A nanobody against an ERCC4 domain protein, step by step

The surface this nanobody covers is made mostly of loops, with strand residues on one side and a short stretch of helix on the other, and it mixes exposed arginines with hydrophobic side chains. It belongs to an ERCC4 domain-containing protein from a marine sediment metagenome, and the sequence may represent only one domain. Every structure here is modelled, and every gain, loss or tie is a computational estimate rather than a measurement.

Target sequence: MIPDQITVLIDSRERRPLFFPSWIEWHGDRTITSRQTQIITKVSRMESGDYTIEGYDKVCIIETKRSLRELHGNVCTEWPRVAKALKKLSVACKYPYVVWEMSTSELLRPTKHVPDPTLVIDRWMQALTRLDLRLMWVGRHDEPGPRRKLGEQLVRLMLAHIETEEGKNDVPTEAG

Starting nanobody: EVQLVESGGGLVQAGGSLRLSCVASGITSSLNIAAWYRQPPGNERDWVATIFGDRTPYADSVKGRFTVSRDNAKNTLYLQMNSLEPEDTATYYCWDNTSDIWGQGTLVTVSS

Modelled complex:
Amino acid sequence: MIPDQITVLIDSRERRPLFFPSWIEWHGDRTITSRQTQIITKVSRMESGDYTIEGYDKVCIIETKRSLRELHGNVCTEWPRVAKALKKLSVACKYPYVVWEMSTSELLRPTKHVPDPTLVIDRWMQALTRLDLRLMWVGRHDEPGPRRKLGEQLVRLMLAHIETEEGKNDVPTEAG
Amino acid sequence: EVQLVESGGGLVQAGGSLRLSCVASGITSSLNIAAWYRQPPGNERDWVATIFGDRTPYADSVKGRFTVSRDNAKNTLYLQMNSLEPEDTATYYCWDNTSDIWGQGTLVTVSS
Repeated sequence: MIPDQITVLIDSRERRPLFFPSWIEWHGDRTITSRQTQIITKVSRMESGDYTIEGYDKVCIIETKRSLRELHGNVCTEWPRVAKALKKLSVACKYPYVVWEMSTSELLRPTKHVPDPTLVIDRWMQALTRLDLRLMWVGRHDEPGPRRKLGEQLVRLMLAHIETEEGKNDVPTEAG
Repeated sequence: EVQLVESGGGLVQAGGSLRLSCVASGITSSLNIAAWYRQPPGNERDWVATIFGDRTPYADSVKGRFTVSRDNAKNTLYLQMNSLEPEDTATYYCWDNTSDIWGQGTLVTVSS
């Protein structure tokens, strides 16, 4: 059962964190009745990733990549460090996610510093696949309202995983 | 109903300073998580700075020149802008996370 209040942990190294609503109406499994869940945010140093729900860091962790420049830099100049961090994420929780916040139209455009963006994309896709990391490609969100809505959707995703995992601690009666 | 009112904009010479204020009125806005954005003439709105509890991340273009602070007793968010440059010319908006609302904006014009 989802608690009336949750705390979203935000990694202290995140330079431009997402926003989150102060509450959501959330529908539990097999009901059309919603309940109000309060959302508290708390900055904390995280071992891996950028976002999780406090007390559930073994269930689901979110890592975000905010720009094309970040994806390019990760592959072109920082790959050994980034690959190690991705491996750490892949074993930190049961359902690790990598969220891409850039548009599809910009992803494959060459730049002065990265004339072959397909190499960068191939390296990312290979790493995500090899490590069984879940990719959410959500597009560009520059305005605070849209960033707040993205934050809400990530909370809903994490709550769904938490509900599913708590149901597995009971007698399993259903698929899904 | 929550309202945000920005003030403190005006005309200033390059190198000068201005302090913008954003006063929240209404029942429970804390401005604990809030942001400053700016919209240069004819351009999209750009992020300037966020107050996020006791952290204040800044856009690279303003880091070191702009400072965000908050006065909880007055329910007011401040943006101290120093070493202003002509490219800082914009309408400045505050945004409150709790209510998901914008203020009306205050115009800052930096002349050379």

Numbering runs sequentially along each chain and follows no antibody scheme. At the start, the binder's Ile33 in CDR1, Thr50 in CDR2, and Trp95 and Asn97 in CDR3 gather around the target's Phe19. CDR3 also engages the target's helical Arg148, while the binder's framework meets Arg15, Arg16, Glu143 and Pro144. Each step mutates the working design, meaning the best so far, and is compared with it.

1. What happens when the binder's proline 57, in CDR2, is changed to threonine? The variant is superior by the score and becomes the working design. Proline only grazes the target's Arg15, whereas threonine packs against that loop residue and hydrogen-bonds to its backbone. Proline has no hydrogen-bond donor, so a small polar side chain plausibly makes better use of the exposed backbone. Nearby, the binder's Phe52 trades contact with the target's Val43 for contact with Phe19.

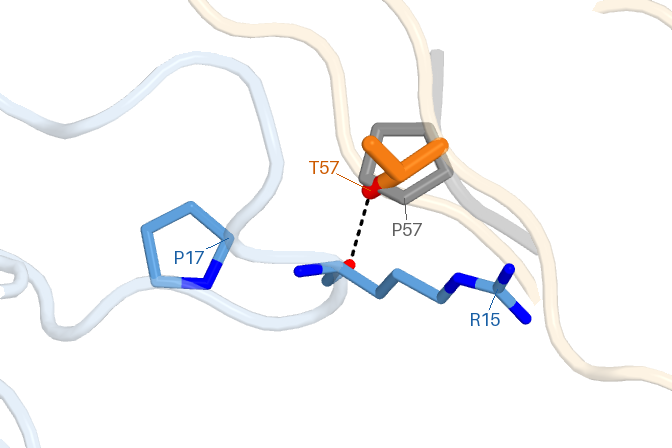
Proline 57 to threonine beside the target's Arg15 and Pro17, with the old side chain in gray, the new one in orange and target residues in blue. Only one of the repeated predictions is pictured each time, with dashes for its possible hydrogen bonds; the description keeps to bonds found in a majority of the models.

2. How does the design fare with threonine 57 to aspartate in CDR2 and aspartate 100 to tryptophan in CDR3? It is far inferior by the score, and both mutations are dropped. In the working design, Thr57 holds the target's Arg15, and Asp100 lies against the target's Arg148 in a salt bridge. The variant has no reliable modelled pose, so its contacts are unknown. Aspartate lacks threonine's hydroxyl donor, and tryptophan replaces a complementary charge with bulk. Either could be responsible.

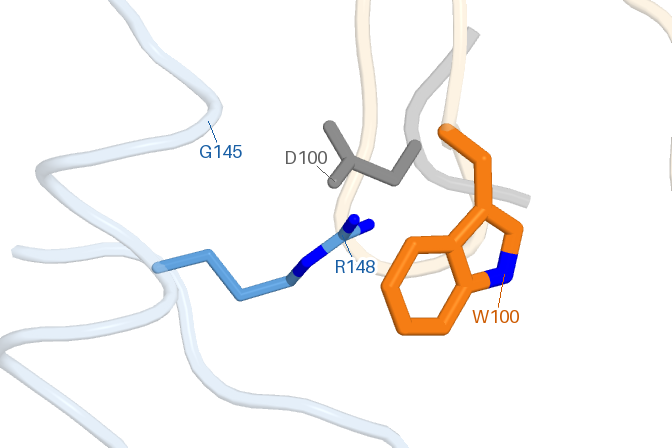
Aspartate 100 to tryptophan, shown with the target's Gly145 and Arg148.

3. What comes of threonine 98 to aspartate, in CDR3? By the score this design is superior, and Asp98 is carried forward. In the working design, threonine merely brushes the target's Ser22 and Arg148. Aspartate hydrogen-bonds to Ser22, and its backbone bonds to Arg148. A carboxylate is a good acceptor for a serine hydroxyl, which may help settle the loop. Elsewhere, the binder's Phe52 reaches the target's Thr41 and the backbone of its Tyr58 bonds to Arg15, while its Arg55 stops packing on Ser12.

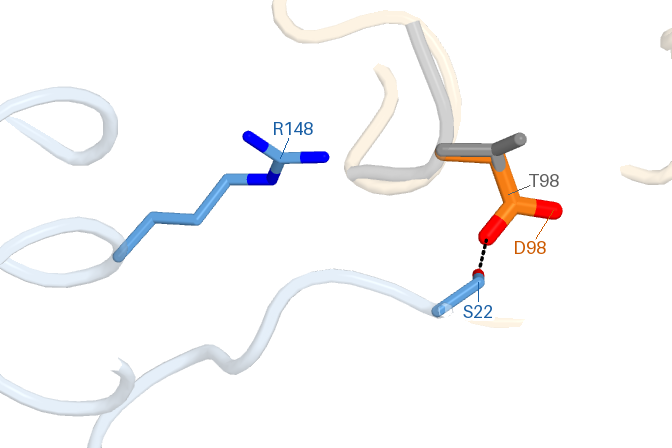
Threonine 98 to aspartate, with the target's Ser22 and Arg148.

4. Suppose arginine 55, in CDR2, goes to phenylalanine: what follows? The score is about level, so the working design keeps its arginine. Arg55 hydrogen-bonds to the backbone of the target's Ser12 and Glu14 and rests on Val43. Phenylalanine cannot make those bonds, but it packs on both Ser12 and Val43. Where a polar loop meets a hydrophobic strand residue, the two kinds of contact seem to be worth about the same.

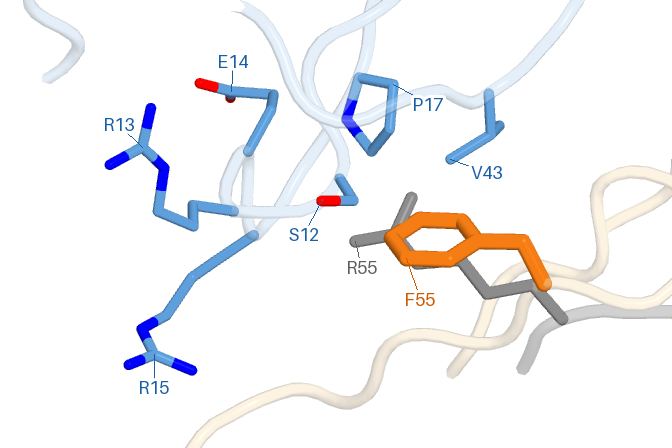
Arginine 55 to phenylalanine, with target residues including Ser12, Glu14 and Val43.

5. What is the effect of phenylalanine 52 to valine in CDR2, together with aspartate 98 to asparagine in CDR3? The result is comparable by the score, and neither is kept. Phe52 spreads over the target's Ile10, Pro17, Thr41 and Val43, while the smaller valine reaches only Val43. Asparagine retains aspartate's bonds to the target's Ser22 and Arg148. The binder's Ile33 picks up Thr41, but its Arg55 loses the bond to Glu14 and its Tyr58 the bond to Arg15. The contacts do not explain why these losses cost so little, though the tie suggests that neither the ring at 52 nor the charge at 98 is essential.

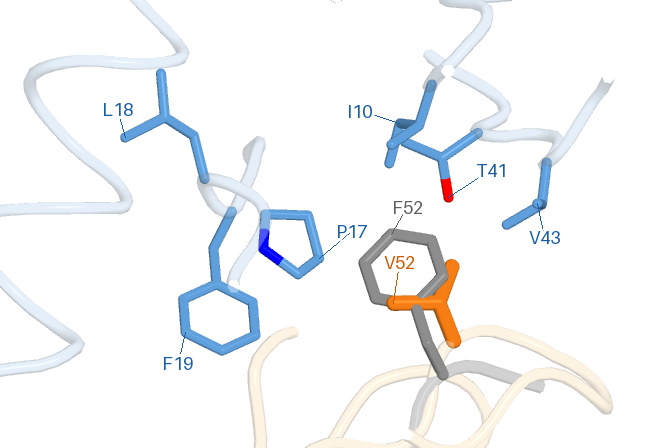
Phenylalanine 52 to valine, with target residues including Ile10, Pro17, Thr41 and Val43.

6. Where do threonine 57 to proline and aspartate 98 to alanine leave the design? They leave it inferior by the score, and are set aside. Proline gives up threonine's bond and packing at the target's Arg15, and only skims Arg15 and Pro17. Alanine, with no polar side chain, sits loosely near the target's Ser22 and Arg148, where aspartate made hydrogen bonds. The binder's Tyr58 also lets go of Arg15. Polar contacts disappear from both CDR2 and CDR3, so the decline cannot be assigned to one mutation.

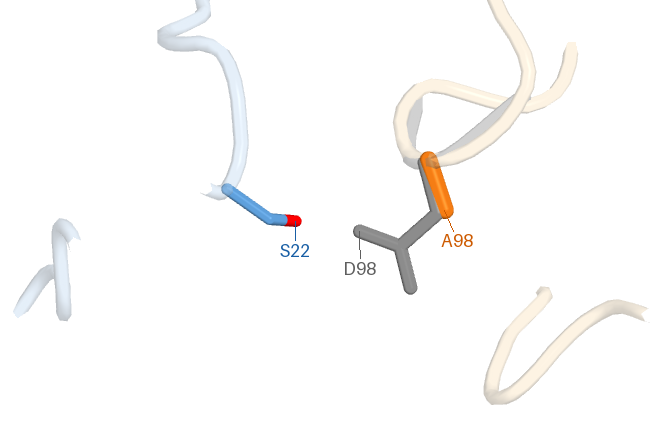
Aspartate 98 to alanine, next to the target's Ser22.

7. What about arginine 55 to histidine in CDR2, paired with asparagine 97 to lysine in CDR3? This pair is inferior by a wide margin on the score and is discarded. The model cannot place the variant on the target with confidence. Beforehand, Arg55 bonds to the target's Ser12 and Glu14, while Asn97 packs on Phe19 and hydrogen-bonds to Arg148 and to the backbone of Phe20. Since position 55 tolerates phenylalanine, suspicion falls on the lysine, which would bring a long, positive side chain near Arg148. Histidine is not tested alone, however, so this remains an inference.

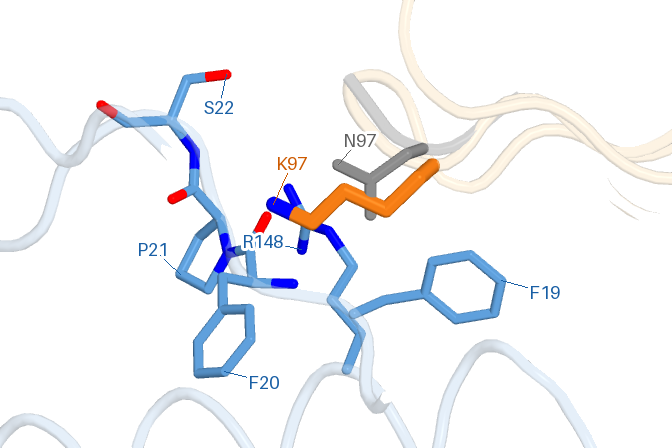
Asparagine 97 to lysine, laid onto the earlier design's pose, with target residues including Phe19, Phe20 and Arg148.

8. How does glycine 53 to histidine, in CDR2, compare? It is essentially tied by the score, and glycine stays. Glycine has no lasting contact with the target, whereas histidine hydrogen-bonds to both the side chain and the backbone of the target's Thr41. Meanwhile, the backbone bond from the binder's Asp98 to Arg148 disappears. That loss may offset the gain, or the new bonds may simply be worth little more than the bonds to water they replace.

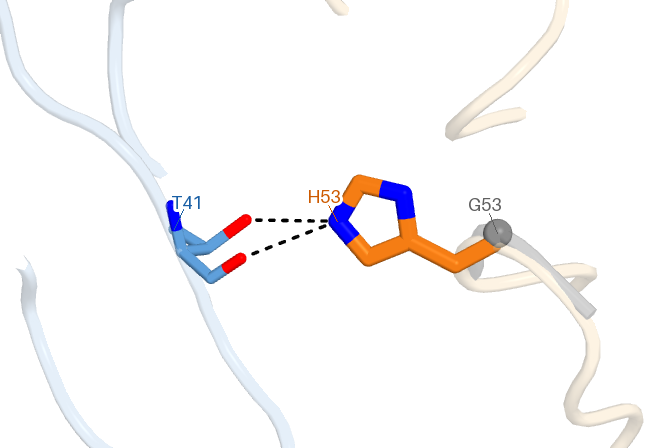
Glycine 53 to histidine, beside the target's Thr41.

9. What does tyrosine 58 to phenylalanine, also in CDR2, do? The score is much the same, and the working design retains tyrosine. Both residues hydrogen-bond to the target's Arg15 through their own backbone. The mutation removes only the hydroxyl on the ring, which takes no part in that bond and apparently matters little here.

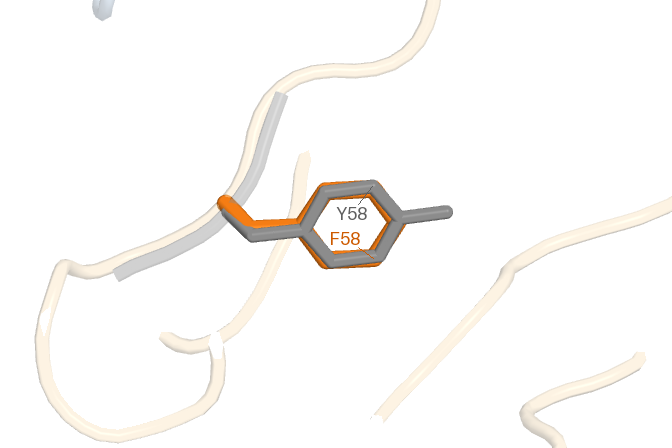
Tyrosine 58 to phenylalanine, with no target residue near enough to be drawn.

10. And if asparagine 97, in CDR3, becomes phenylalanine? The design is greatly inferior by the score, so Asn97 remains. No trustworthy pose emerges, and this time a single mutation is responsible. Asparagine's compact amide can both donate and accept hydrogen bonds, which suits a position that lies on the target's Phe19 and links the Phe20 backbone with Arg148. A phenyl ring can do neither and needs more room. Like the lysine variant, this suggests a site with strict demands on size and polarity.

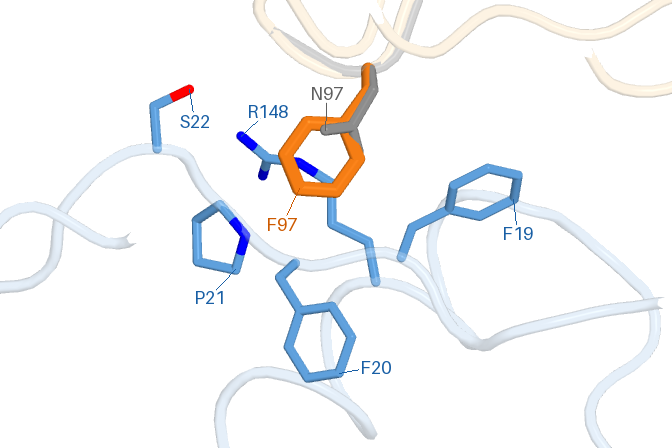
Asparagine 97 to phenylalanine, laid onto the earlier design's pose, with target residues including Phe19, Phe20 and Arg148.

11. What results from threonine 57 to proline combined with aspartate 98 to asparagine? The score ranks the combination as inferior, and it is not adopted. In CDR3, asparagine again preserves the bonds to the target's Ser22 and Arg148. In CDR2, proline loses threonine's hold on the target's Arg15 and scarcely touches it, and the binder's Arg55 loses its bond to the Ser12 backbone. Together with the first step, this makes proline the likelier cause, although losing the charge at 98 could contribute.

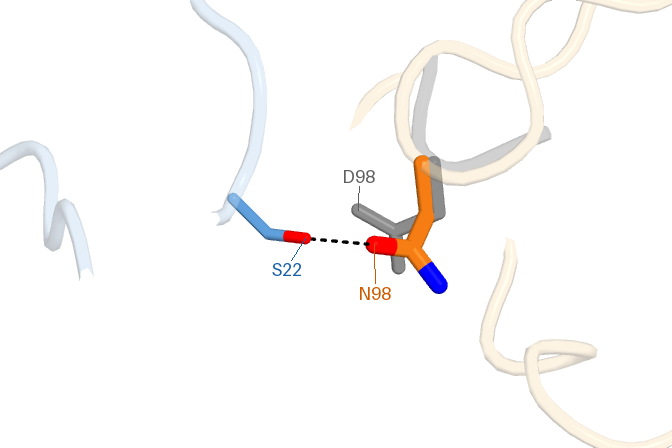
Aspartate 98 to asparagine, next to the target's Ser22.

12. How does the interface respond to threonine 50 to glutamate, in CDR2? The variant is on a par by the score, and threonine is retained. Thr50 packs on the target's Phe19, while glutamate leaves that contact and forms a salt bridge with the target's Arg16. The charges are complementary, but the lost packing and the cost of drawing a carboxylate out of water may cancel the benefit.

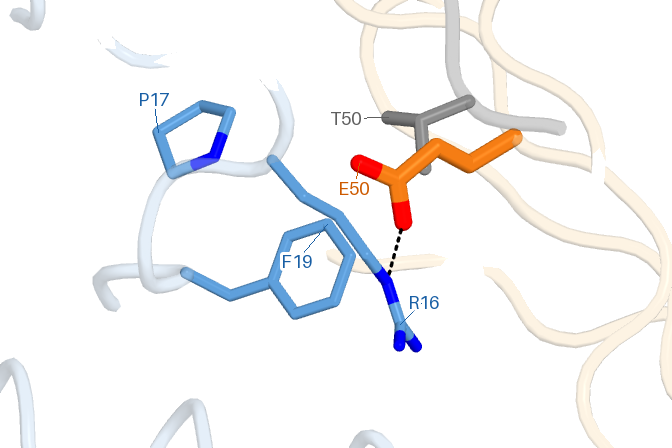
Threonine 50 to glutamate, with the target's Arg16, Pro17 and Phe19.

13. What happens with phenylalanine 52 to isoleucine and arginine 55 to phenylalanine, both in CDR2? The pair is superior by the score, and both enter the working design. Isoleucine keeps the packing on the target's Pro17 and Val43 but gives up Ile10 and Thr41. Phe55 again exchanges arginine's bonds to the target's loop backbone for packing on Ser12, and stays on Val43. Perhaps a compact branched residue and a ring fit around Val43 better than two rings do. Phe55 alone is neutral and Ile52 is never tried alone, so the gain may come from isoleucine or from the pairing.

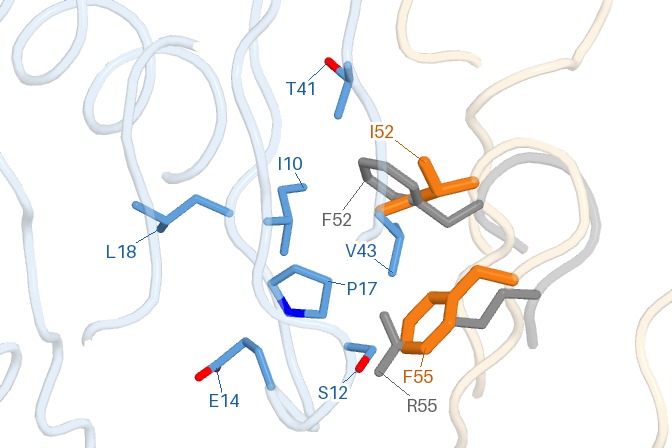
Phenylalanine 52 to isoleucine and arginine 55 to phenylalanine, with target residues including Ser12, Pro17 and Val43.

14. In this setting, what does threonine 57 to proline do on its own? The score barely moves, and Thr57 stays. Threonine's contacts with the target's Arg15 vanish, as does the backbone bond from the binder's Tyr58. This time, however, proline packs on the target's Pro17, and so does the binder's Phe55. That added hydrophobic contact may compensate, which would mean that threonine's advantage depends on its neighbours in CDR2.

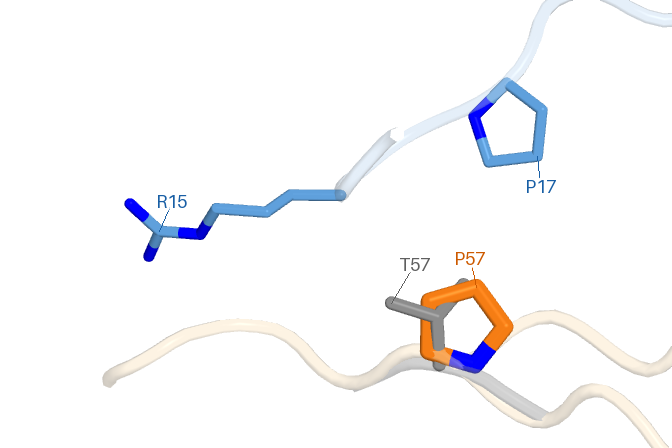
Threonine 57 to proline, with the target's Arg15 and Pro17.

15. What follows from tryptophan 95 to methionine, in CDR3? By the score the variant is far inferior, and tryptophan is kept. Trp95 packs on the target's Phe19, Pro144 and Arg148, spanning loop and helix. Methionine still meets Phe19 and Pro144 but no longer Arg148. Hydrogen bonds also disappear between the binder's Tyr37 and the Asp142 backbone, its Tyr58 and Arg15, and its Asp98 and Ser22. Such scattered losses suggest that the broad, rigid indole positions the whole binder in a way a flexible chain cannot.

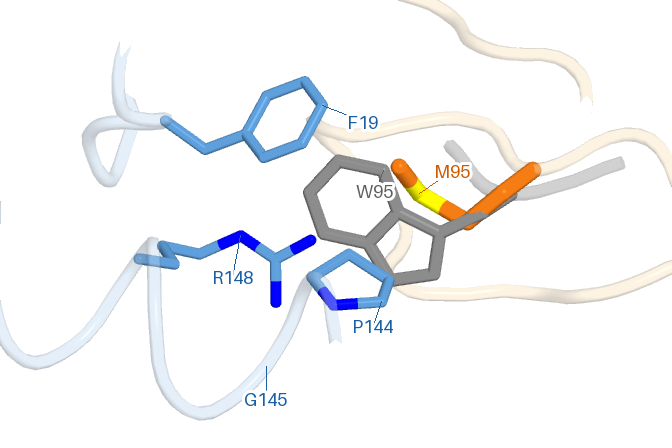
Tryptophan 95 to methionine, with the target's Phe19, Pro144, Gly145 and Arg148.

The best design overall comes from step 13 and carries phenylalanine 52 to isoleucine, arginine 55 to phenylalanine, proline 57 to threonine and threonine 98 to aspartate. It is far superior to the start by the score, and its interface is predicted with confidence.

Final nanobody: EVQLVESGGGLVQAGGSLRLSCVASGITSSLNIAAWYRQPPGNERDWVATIIGDFTTYADSVKGRFTVSRDNAKNTLYLQMNSLEPEDTATYYCWDNDSDIWGQGTLVTVSS

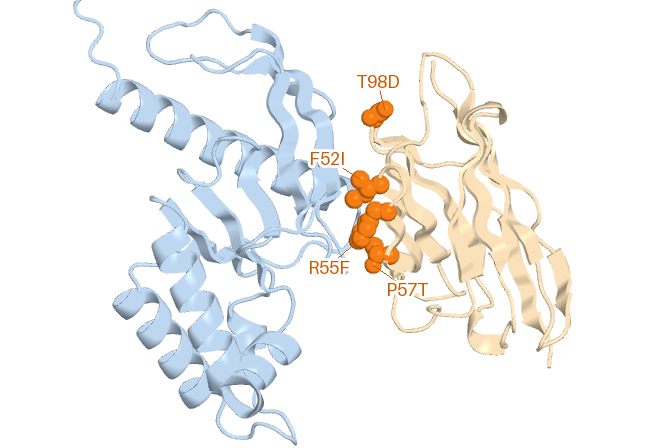
The whole final complex, with the target in pale blue, the binder in pale orange and the side chains that differ from the start as orange spheres.

What, then, does this target want from a binder? The predictions favor, above all, a CDR3 fitted to the target's Phe19 and Arg148, with a broad aromatic tryptophan at 95 and a small amide, asparagine, at 97. At 98 they favor an acceptor for the target's Ser22, with aspartate the best supported. In CDR2 they favor isoleucine at 52 paired with phenylalanine at 55 around the target's Val43, and threonine at 57 against Arg15, although proline does about as well once that pair is present.

The binder's framework also contributes, with Tyr37 and Trp47 on the target's Arg16, Arg45 paired with Glu143, Asp60 paired with Arg15, and Trp102 on Pro144, but no step tests these positions. New polar contacts from binder positions 50 and 53 bring no predicted gain. The predictions argue against methionine at 95 and phenylalanine at 97. They also warn against lysine at 97, aspartate at 57 and tryptophan at 100, though each of those is seen only alongside another mutation.